The starting design was a helical minibinder of 74 residues, and it had no reliably predicted placement on its target, a nonstructural protein or possibly one domain of it. All structures and binding effects described here came from computation, and none was measured.

Target sequence: MINEIYAIYDQATKAFVQFVPCMNERVANMTFEKLFKDKRLNVPMLYDYPNTFDVYCLGTFDDNTGIFENLPQHLLLLNFGSFAD

Starting binder sequence: SREEELYEELHKAYKLYEKIEAIAKERGDEEALAELVRIFREYVLPAYYQSVDEVLEKVKEANRILEEMLKELQ

The two are predicted to dock like this:
């Protein structure tokens, strides 16, 4: 099965700081919203500065072959500021 | 505790980031934006990888530099 790899990007450090495999974009959107609202993401400044953090799709992982493929350009999924009141 | 102190210093750093980035973007000051990134990558990014004792003094130093930078931009 092909999984998509989603990573949290910190705009301040210009670094990807955590990643999660998801089946597809719809699952990724639901997963990050739930994790954010439940405060289950272990990223120190995410909840105080949600506008500083994005999620990108980096590529794919095939669990049959063990092969990762990086996208030629990472695709923005969301910014955590969109979940803040 | 040192963990609480680190959290407070990180909070200060990201607050300064927001202020400095906003002013630098408004003025089109690309040199200031590049310096902001350099400071964060050198002094703040280690907080994701190193122990509290190793990083607390680095983040404090970042905050001293960022405070001076903000004053120069205002």
């Amino acid at each position: 099965m092909i999984n998509e790899i989603y990573a949290i990007y910190d705009q301040a450090t210009k670094a990807f700081v955590q990643f999660v495999p998801c089946m597809n974009e719809r699952v990724a959107n639901m997963t990050f919203e739930k994790l954010f609202k439940d405060k289950r993401l272990n990223v120190p400044m995410l909840y105080d500065y949600p506008n500083t953090f994005d999620v990108y799709c980096l590529g794919t992982f095939d669990d049959n072959t063990g092969i990762f493929e990086n996208l030629p350009q990472h695709l923005l999924l969301l910014n955590f500021g969109s979940f803040a009141d | 505790s040192r963990e609480e102190e680190l959290y407070e210093e990180l909070h200060k750093a990201y607050k300064l980031y927001e202020k400095i980035e906003a002013i630098a973007k408004e003025r089109g000051d690309e040199e200031a934006l590049a310096e902001l990134v350099r400071i964060f990558r050198e002094y703040v990014l280690p907080a994701y990888y190193q122990s509290v004792d190793e990083v607390l003094e680095k983040v404090k130093e970042a905050n001293r530099i960022l405070e001076e930078m903000l004053k120069e931009l205002q």

## Variant 1: Y48→A

The first substitution trimmed Y48, in the binder's second helix, to alanine. With the starting pose unsettled, the tyrosine had no known partners. The change was predicted to be deleterious. The variant's placement was also uncertain, so no particular contact could account for the result.

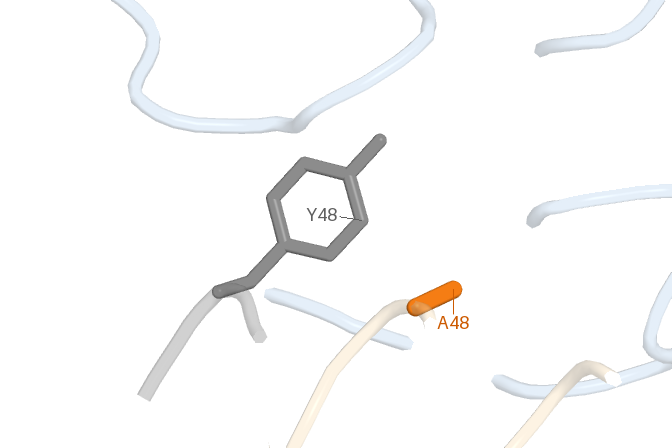
Y48→A, with the old binder overlaid on the new pose and no target residue near enough to draw; close-ups show the old side chain in gray, the new one in orange and target residues in blue. Each close-up shows one of several predicted models, with close polar atoms joined by dashes; the discussion ignores those that don't recur across predictions.

## Variant 2: Y14→I

Binder Y14, in the first helix and likewise without assignable contacts, became isoleucine. The calculation disfavored this variant. A branched aliphatic group had replaced a ring and hydroxyl, but no dependable pose emerged to show why that mattered.

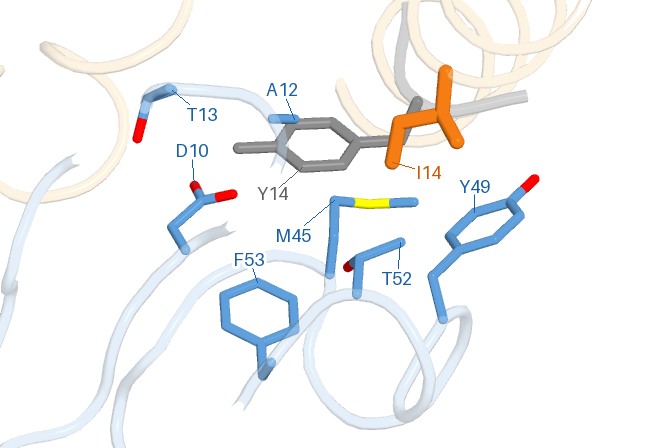
Y14→I with target D10, A12, T13, M45, Y49, T52 and F53.

## Variant 3: Y48→I

Isoleucine was next tried at binder Y48, whose partners were still unknown. It was inferior by the score, and the pose stayed unresolved. Since it retained more hydrophobic bulk than alanine, bulk alone seemed insufficient to replace the tyrosine.

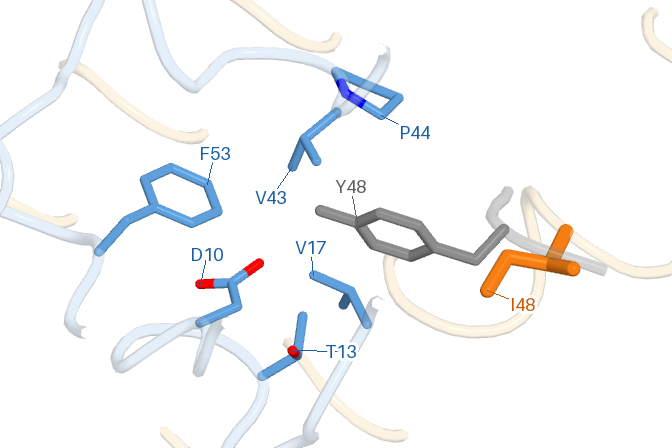
Y48→I with target D10, T13, V17, V43, P44 and F53.

## Variant 4: Y14→V

Valine, one carbon smaller than isoleucine, replaced binder Y14 in the still unplaced starting design. This was predicted to diminish binding. Again there was no trustworthy interface to interpret, though neither β-branched residue had matched tyrosine.

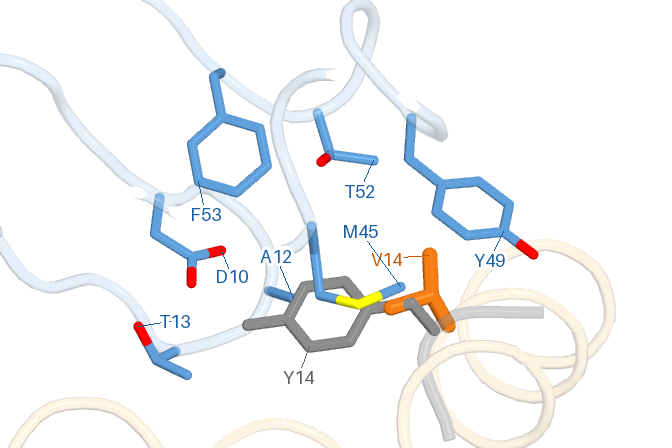
Y14→V with target D10, A12, T13, M45, Y49, T52 and F53.

## Variant 5: Y17→V

Binder Y17 lay one turn along the first helix from Y14 and had no established contacts. Its replacement by valine was disfavored by the calculation. The pose remained uncertain and offered no explanation, and the starting sequence was still the best design so far.

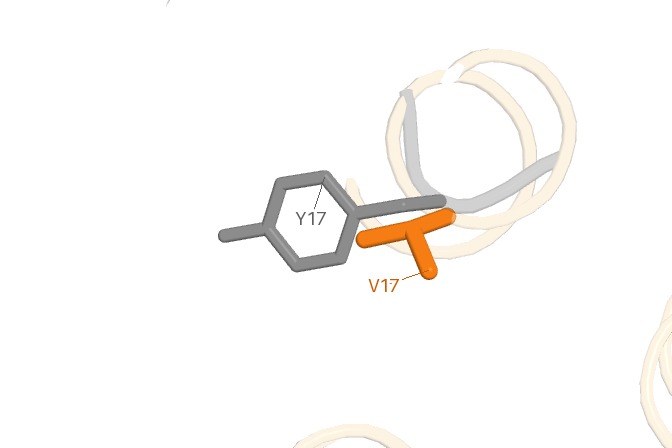
Y17→V, with the old binder overlaid on the new pose and no target residue within drawing range.

## Variant 6: F40→M

In the binder's second helix, F40, also without defined partners, was changed to methionine. The substitution was predicted to be beneficial and was carried forward. The binder now had a credible pose, with M40 resting against target A12 and T13. A slender, flexible side chain may have fitted these small loop residues more easily than a rigid ring.

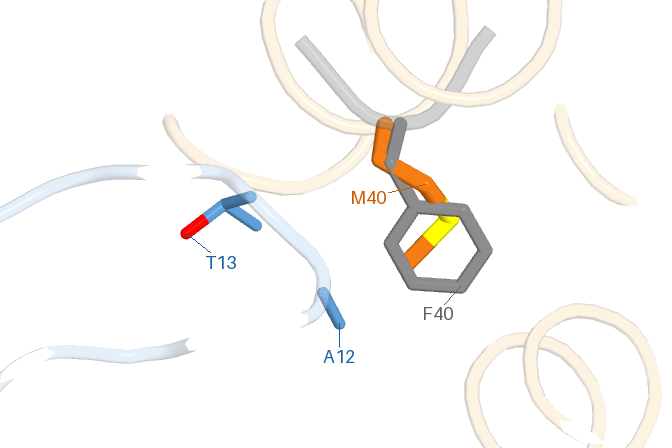
F40→M with target A12 and T13.

## Variant 7: R41→Q

In the M40 design, binder R41 hydrogen-bonded to the backbone of target T13 and K14 and lay against T13. Glutamine in its place was inferior by the score. The binder's placement became uncertain again. Glutamine can donate hydrogen bonds, but it is shorter and uncharged, and probably could not engage both backbone sites as arginine had.

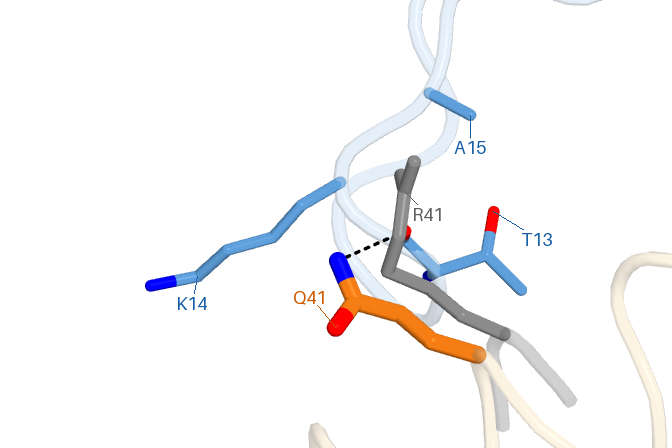
R41→Q with target T13, K14 and A15.

## Variant 8: Y48→L

Binder Y48 now had visible partners: it hydrogen-bonded to target D10 and made nonpolar contact with target V17 and V43. Exchanging it for leucine was predicted to be strongly deleterious. No reliable pose survived. Leucine, like alanine and isoleucine, lacks both ring and hydroxyl, which suggested that this site needed a polar tip as well as hydrophobic surface.

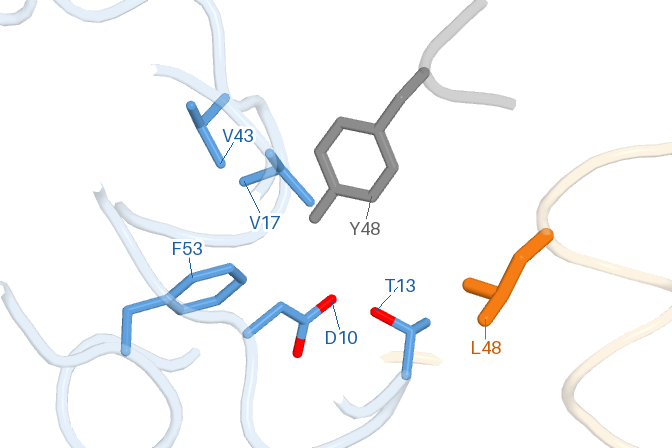
Y48→L, overlaid on the earlier design's pose, with target D10, T13, V17, V43 and F53.

## Variant 9: R41→I

Isoleucine replaced binder R41, the residue bonded to the backbone of target T13 and K14. Predicted binding was greatly diminished, and the model no longer settled on a placement. A hydrocarbon side chain cannot donate hydrogen bonds, so those backbone groups would presumably have lost their partner.

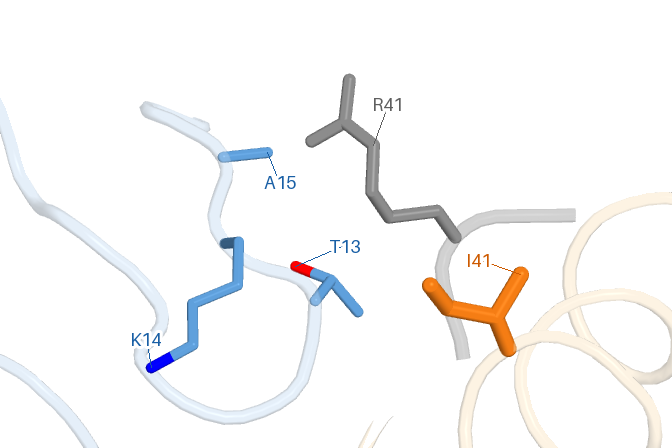
R41→I, overlaid on the earlier design's pose, with target T13, K14 and A15.

## Variant 10: V37→T

Binder V37, in the second helix, leaned on target K14. Threonine kept its branched shape while exchanging a methyl for a hydroxyl. The calculation strongly favored this variant, and the design with T37 and M40 became the best so far.

T37 touched the same lysine and showed no new hydrogen bond to the target, so the contacts did not explain the large gain. A small polar group may simply have been better suited to a charged neighbor.

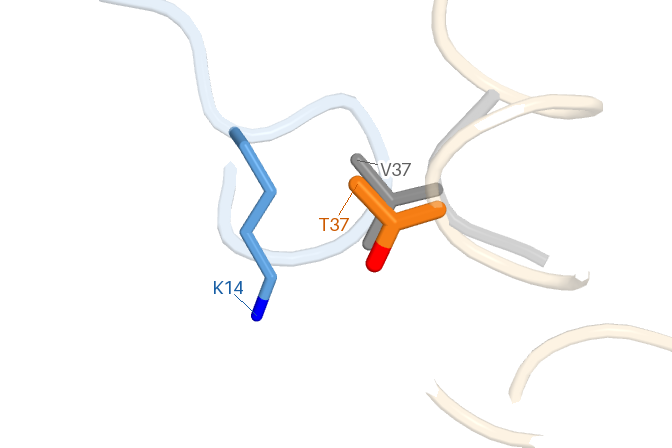
V37→T with target K14.

## Variant 11: M40→R

Binder M40, which lay over target A12 and T13, was changed to arginine. The result was far inferior by the score, and the pose became unreliable. Arginine is flexible too, but it would have brought a bulky charged group to a close packing site. With phenylalanine also trailing methionine, the position appeared to prefer a chain that was both slim and nonpolar.

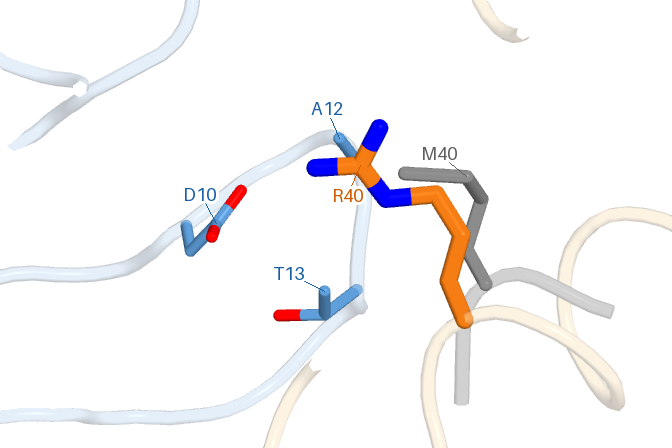
M40→R with target D10, A12 and T13.

## Variant 12: T37→Q

Glutamine was substituted for binder T37, the neighbor of target K14. This was predicted to be highly deleterious. Q37 still touched K14, so the loss could not be traced to a missing partner. Valine had the shape of threonine and glutamine offered polarity, yet both fell well short, suggesting that compactness and polarity were needed together.

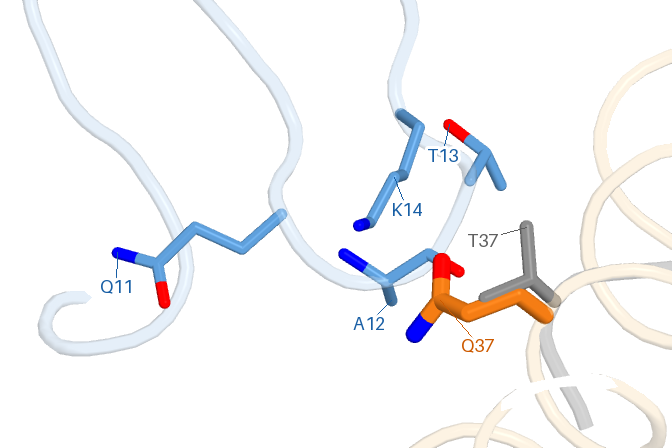
T37→Q with target Q11, A12, T13 and K14.

## Variant 13: R41→H

Histidine took the place of binder R41, which still gripped the backbone of target T13 and K14 and rested on T13. The variant was disfavored by the calculation. H41 preserved a hydrogen bond to the T13 backbone but lost the bond to K14 and the packing on T13. The shorter ring apparently did only part of arginine's job.

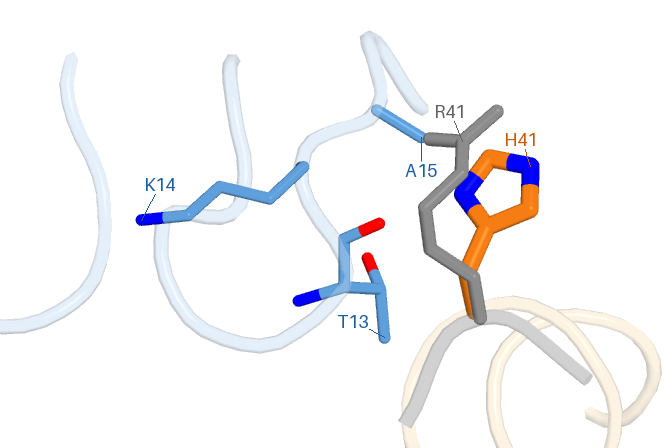
R41→H with target T13, K14 and A15.

## Variant 14: Y14→I

This substitution was revisited in the design carrying T37 and M40. Here binder Y14 hydrogen-bonded to target D10 and nestled among target D10, A12, M45, Y49, T52 and F53. Isoleucine was predicted to diminish binding sharply, and it left the pose undefined. Like valine, it probably could not fill this pocket, and it had no way to bond to the aspartate.

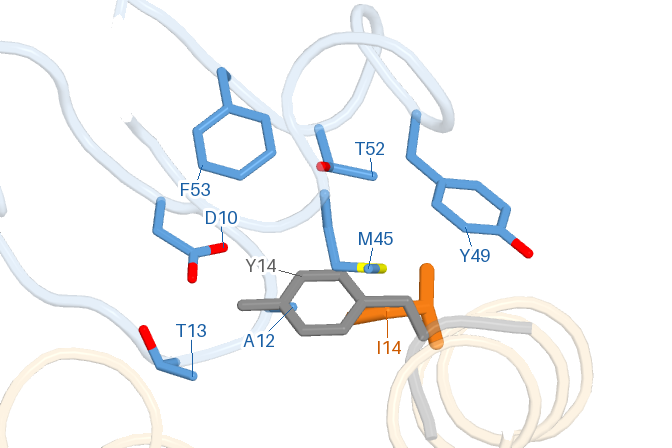
Y14→I in the later design, with target D10, A12, T13, M45, Y49, T52 and F53.

## Variant 15: R41→Y

Tyrosine was tried at binder R41, in place of the arginine bridging the backbone of target T13 and K14. The calculation disfavored it heavily. No dependable placement was found. Taken together, the replacements here suggested that a donor group or a large side chain was not enough, and that arginine's flexible reach and multiple donors, perhaps with its charge, made the difference.

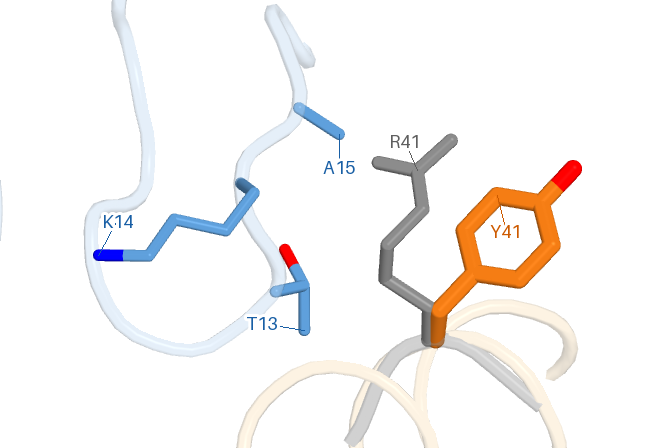
R41→Y, overlaid on the earlier design's pose, with target T13, K14 and A15.

## Variant 16: Y14→S

Serine replaced binder Y14, whose ring occupied the pocket by target M45, Y49 and F53 and which bonded to target D10. This variant was much inferior by the score and lost its defined pose. Serine kept a hydroxyl, but so close to the helix that it was unlikely to reach D10, and it would have left the pocket largely empty.

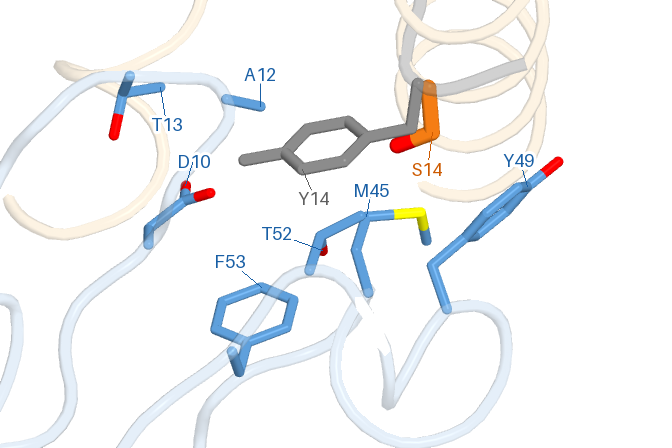
Y14→S with target D10, A12, T13, M45, Y49, T52 and F53.

## Variant 17: A47→V

Binder A47, in the second helix, had no persistent contact with the target and was enlarged to valine. The substitution was predicted to boost binding and joined T37 and M40 in the best design so far.

V47 made no consistent target contact either, but binder Y7, in the first helix, gained packing against target D48. The effect was probably indirect, with the larger side chain perhaps adjusting how the binder's helices sat together.

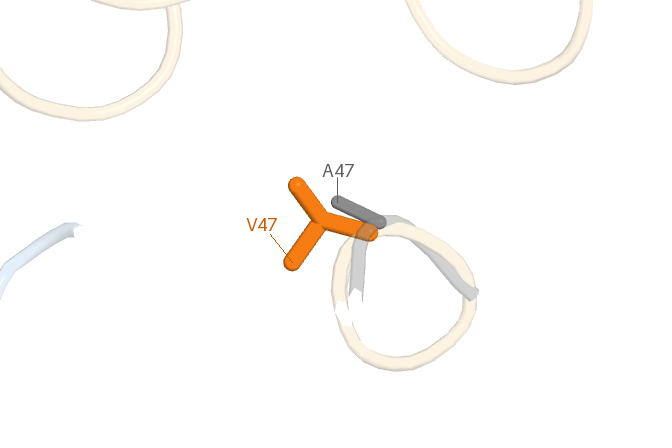
A47→V, with no target residue near enough to draw.

## Variant 18: K15→W

Binder K15, in the first helix, only grazed target Y49 and was changed to tryptophan. The substitution was predicted to be neutral, and lysine was retained. W15 made similarly marginal contact with that tyrosine. The position probably pointed too far from the target for a large ring to add useful packing.

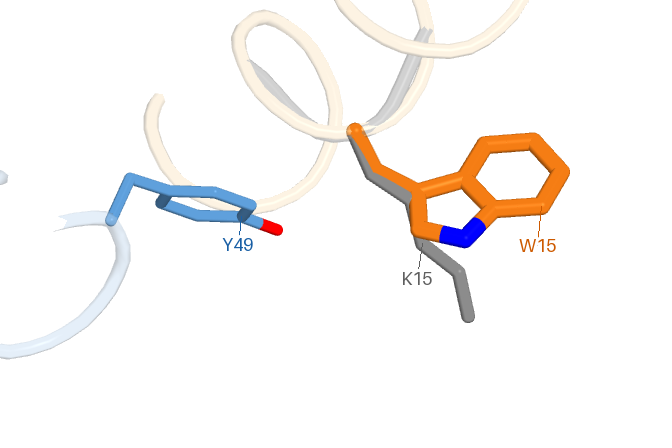
K15→W with target Y49.

## Variant 19: Y17→L

Binder Y17 hydrogen-bonded to the backbone of target Q11 and lay against target A12. Leucine here was predicted to be severely deleterious. The binder could no longer be placed with confidence. Like valine earlier, leucine offered nonpolar surface without a hydroxyl, so the ring's reach and its bond to the backbone were the likely losses.

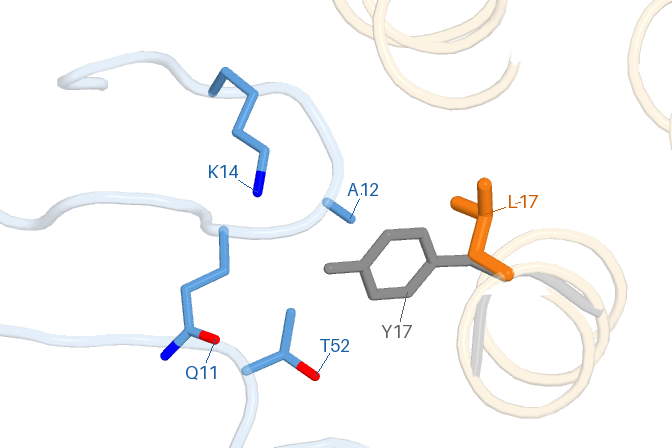
Y17→L, overlaid on the earlier design's pose, with target Q11, A12, K14 and T52.

## The resulting design

The best design overall was variant 17, carrying V37→T/F40→M/A47→V. It was far superior to the start by the score, and its interface was predicted with confidence.

Final binder sequence: SREEELYEELHKAYKLYEKIEAIAKERGDEEALAELTRIMREYVLPVYYQSVDEVLEKVKEANRILEEMLKELQ

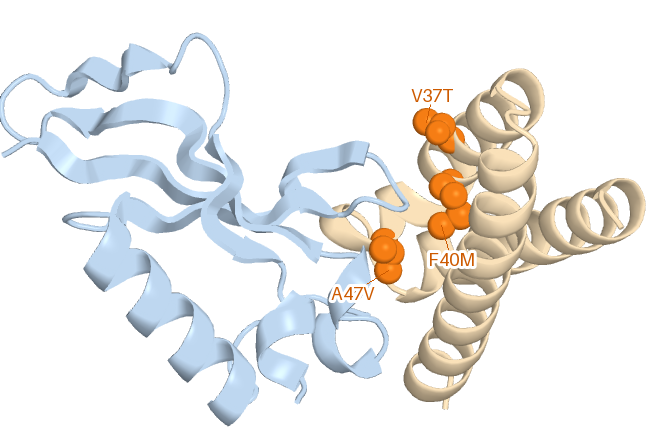
The whole final complex, with the target in pale blue, the binder in pale orange and the side chains that differ from the start as orange spheres.

## What the target wants from a binder

The predictions favored two helices engaging the target segment from D10 to A15 and the neighboring surface around M45 and Y49. Three binder tyrosines combined packing with hydrogen bonding. Y14 filled the pocket and bonded to target D10, Y17 reached the backbone of target Q11, and Y48 also bonded to D10 while resting, in the final model, on target V17 and P44. Every smaller, nonaromatic replacement tried at these positions was disfavored, although ring and hydroxyl were never cleanly separated by testing phenylalanine.

Along the binder's second helix, the calculation preferred a compact, polar threonine at 37 beside target K14, a slim, nonpolar methionine at 40 over target A12 and T13, and arginine at 41 to bond to the backbone of target T13 and K14. Valine was preferred to alanine at 47, apparently for an indirect reason.

Other binder residues completed the modelled interface but were never varied. Y7 packed against target M45 and D48 and bonded to D48, L10 touched target M45, and H11 and E18 met target Y49, with H11 forming hydrogen bonds. V44 and L45 covered target T13, and L45 also reached target A15.

The predictions argued against shrinking the three tyrosines, putting a rigid ring or a charge at 40, lengthening 37 or leaving it nonpolar, and giving up arginine at 41. Extra aromatic bulk at the peripheral position 15 brought no predicted benefit.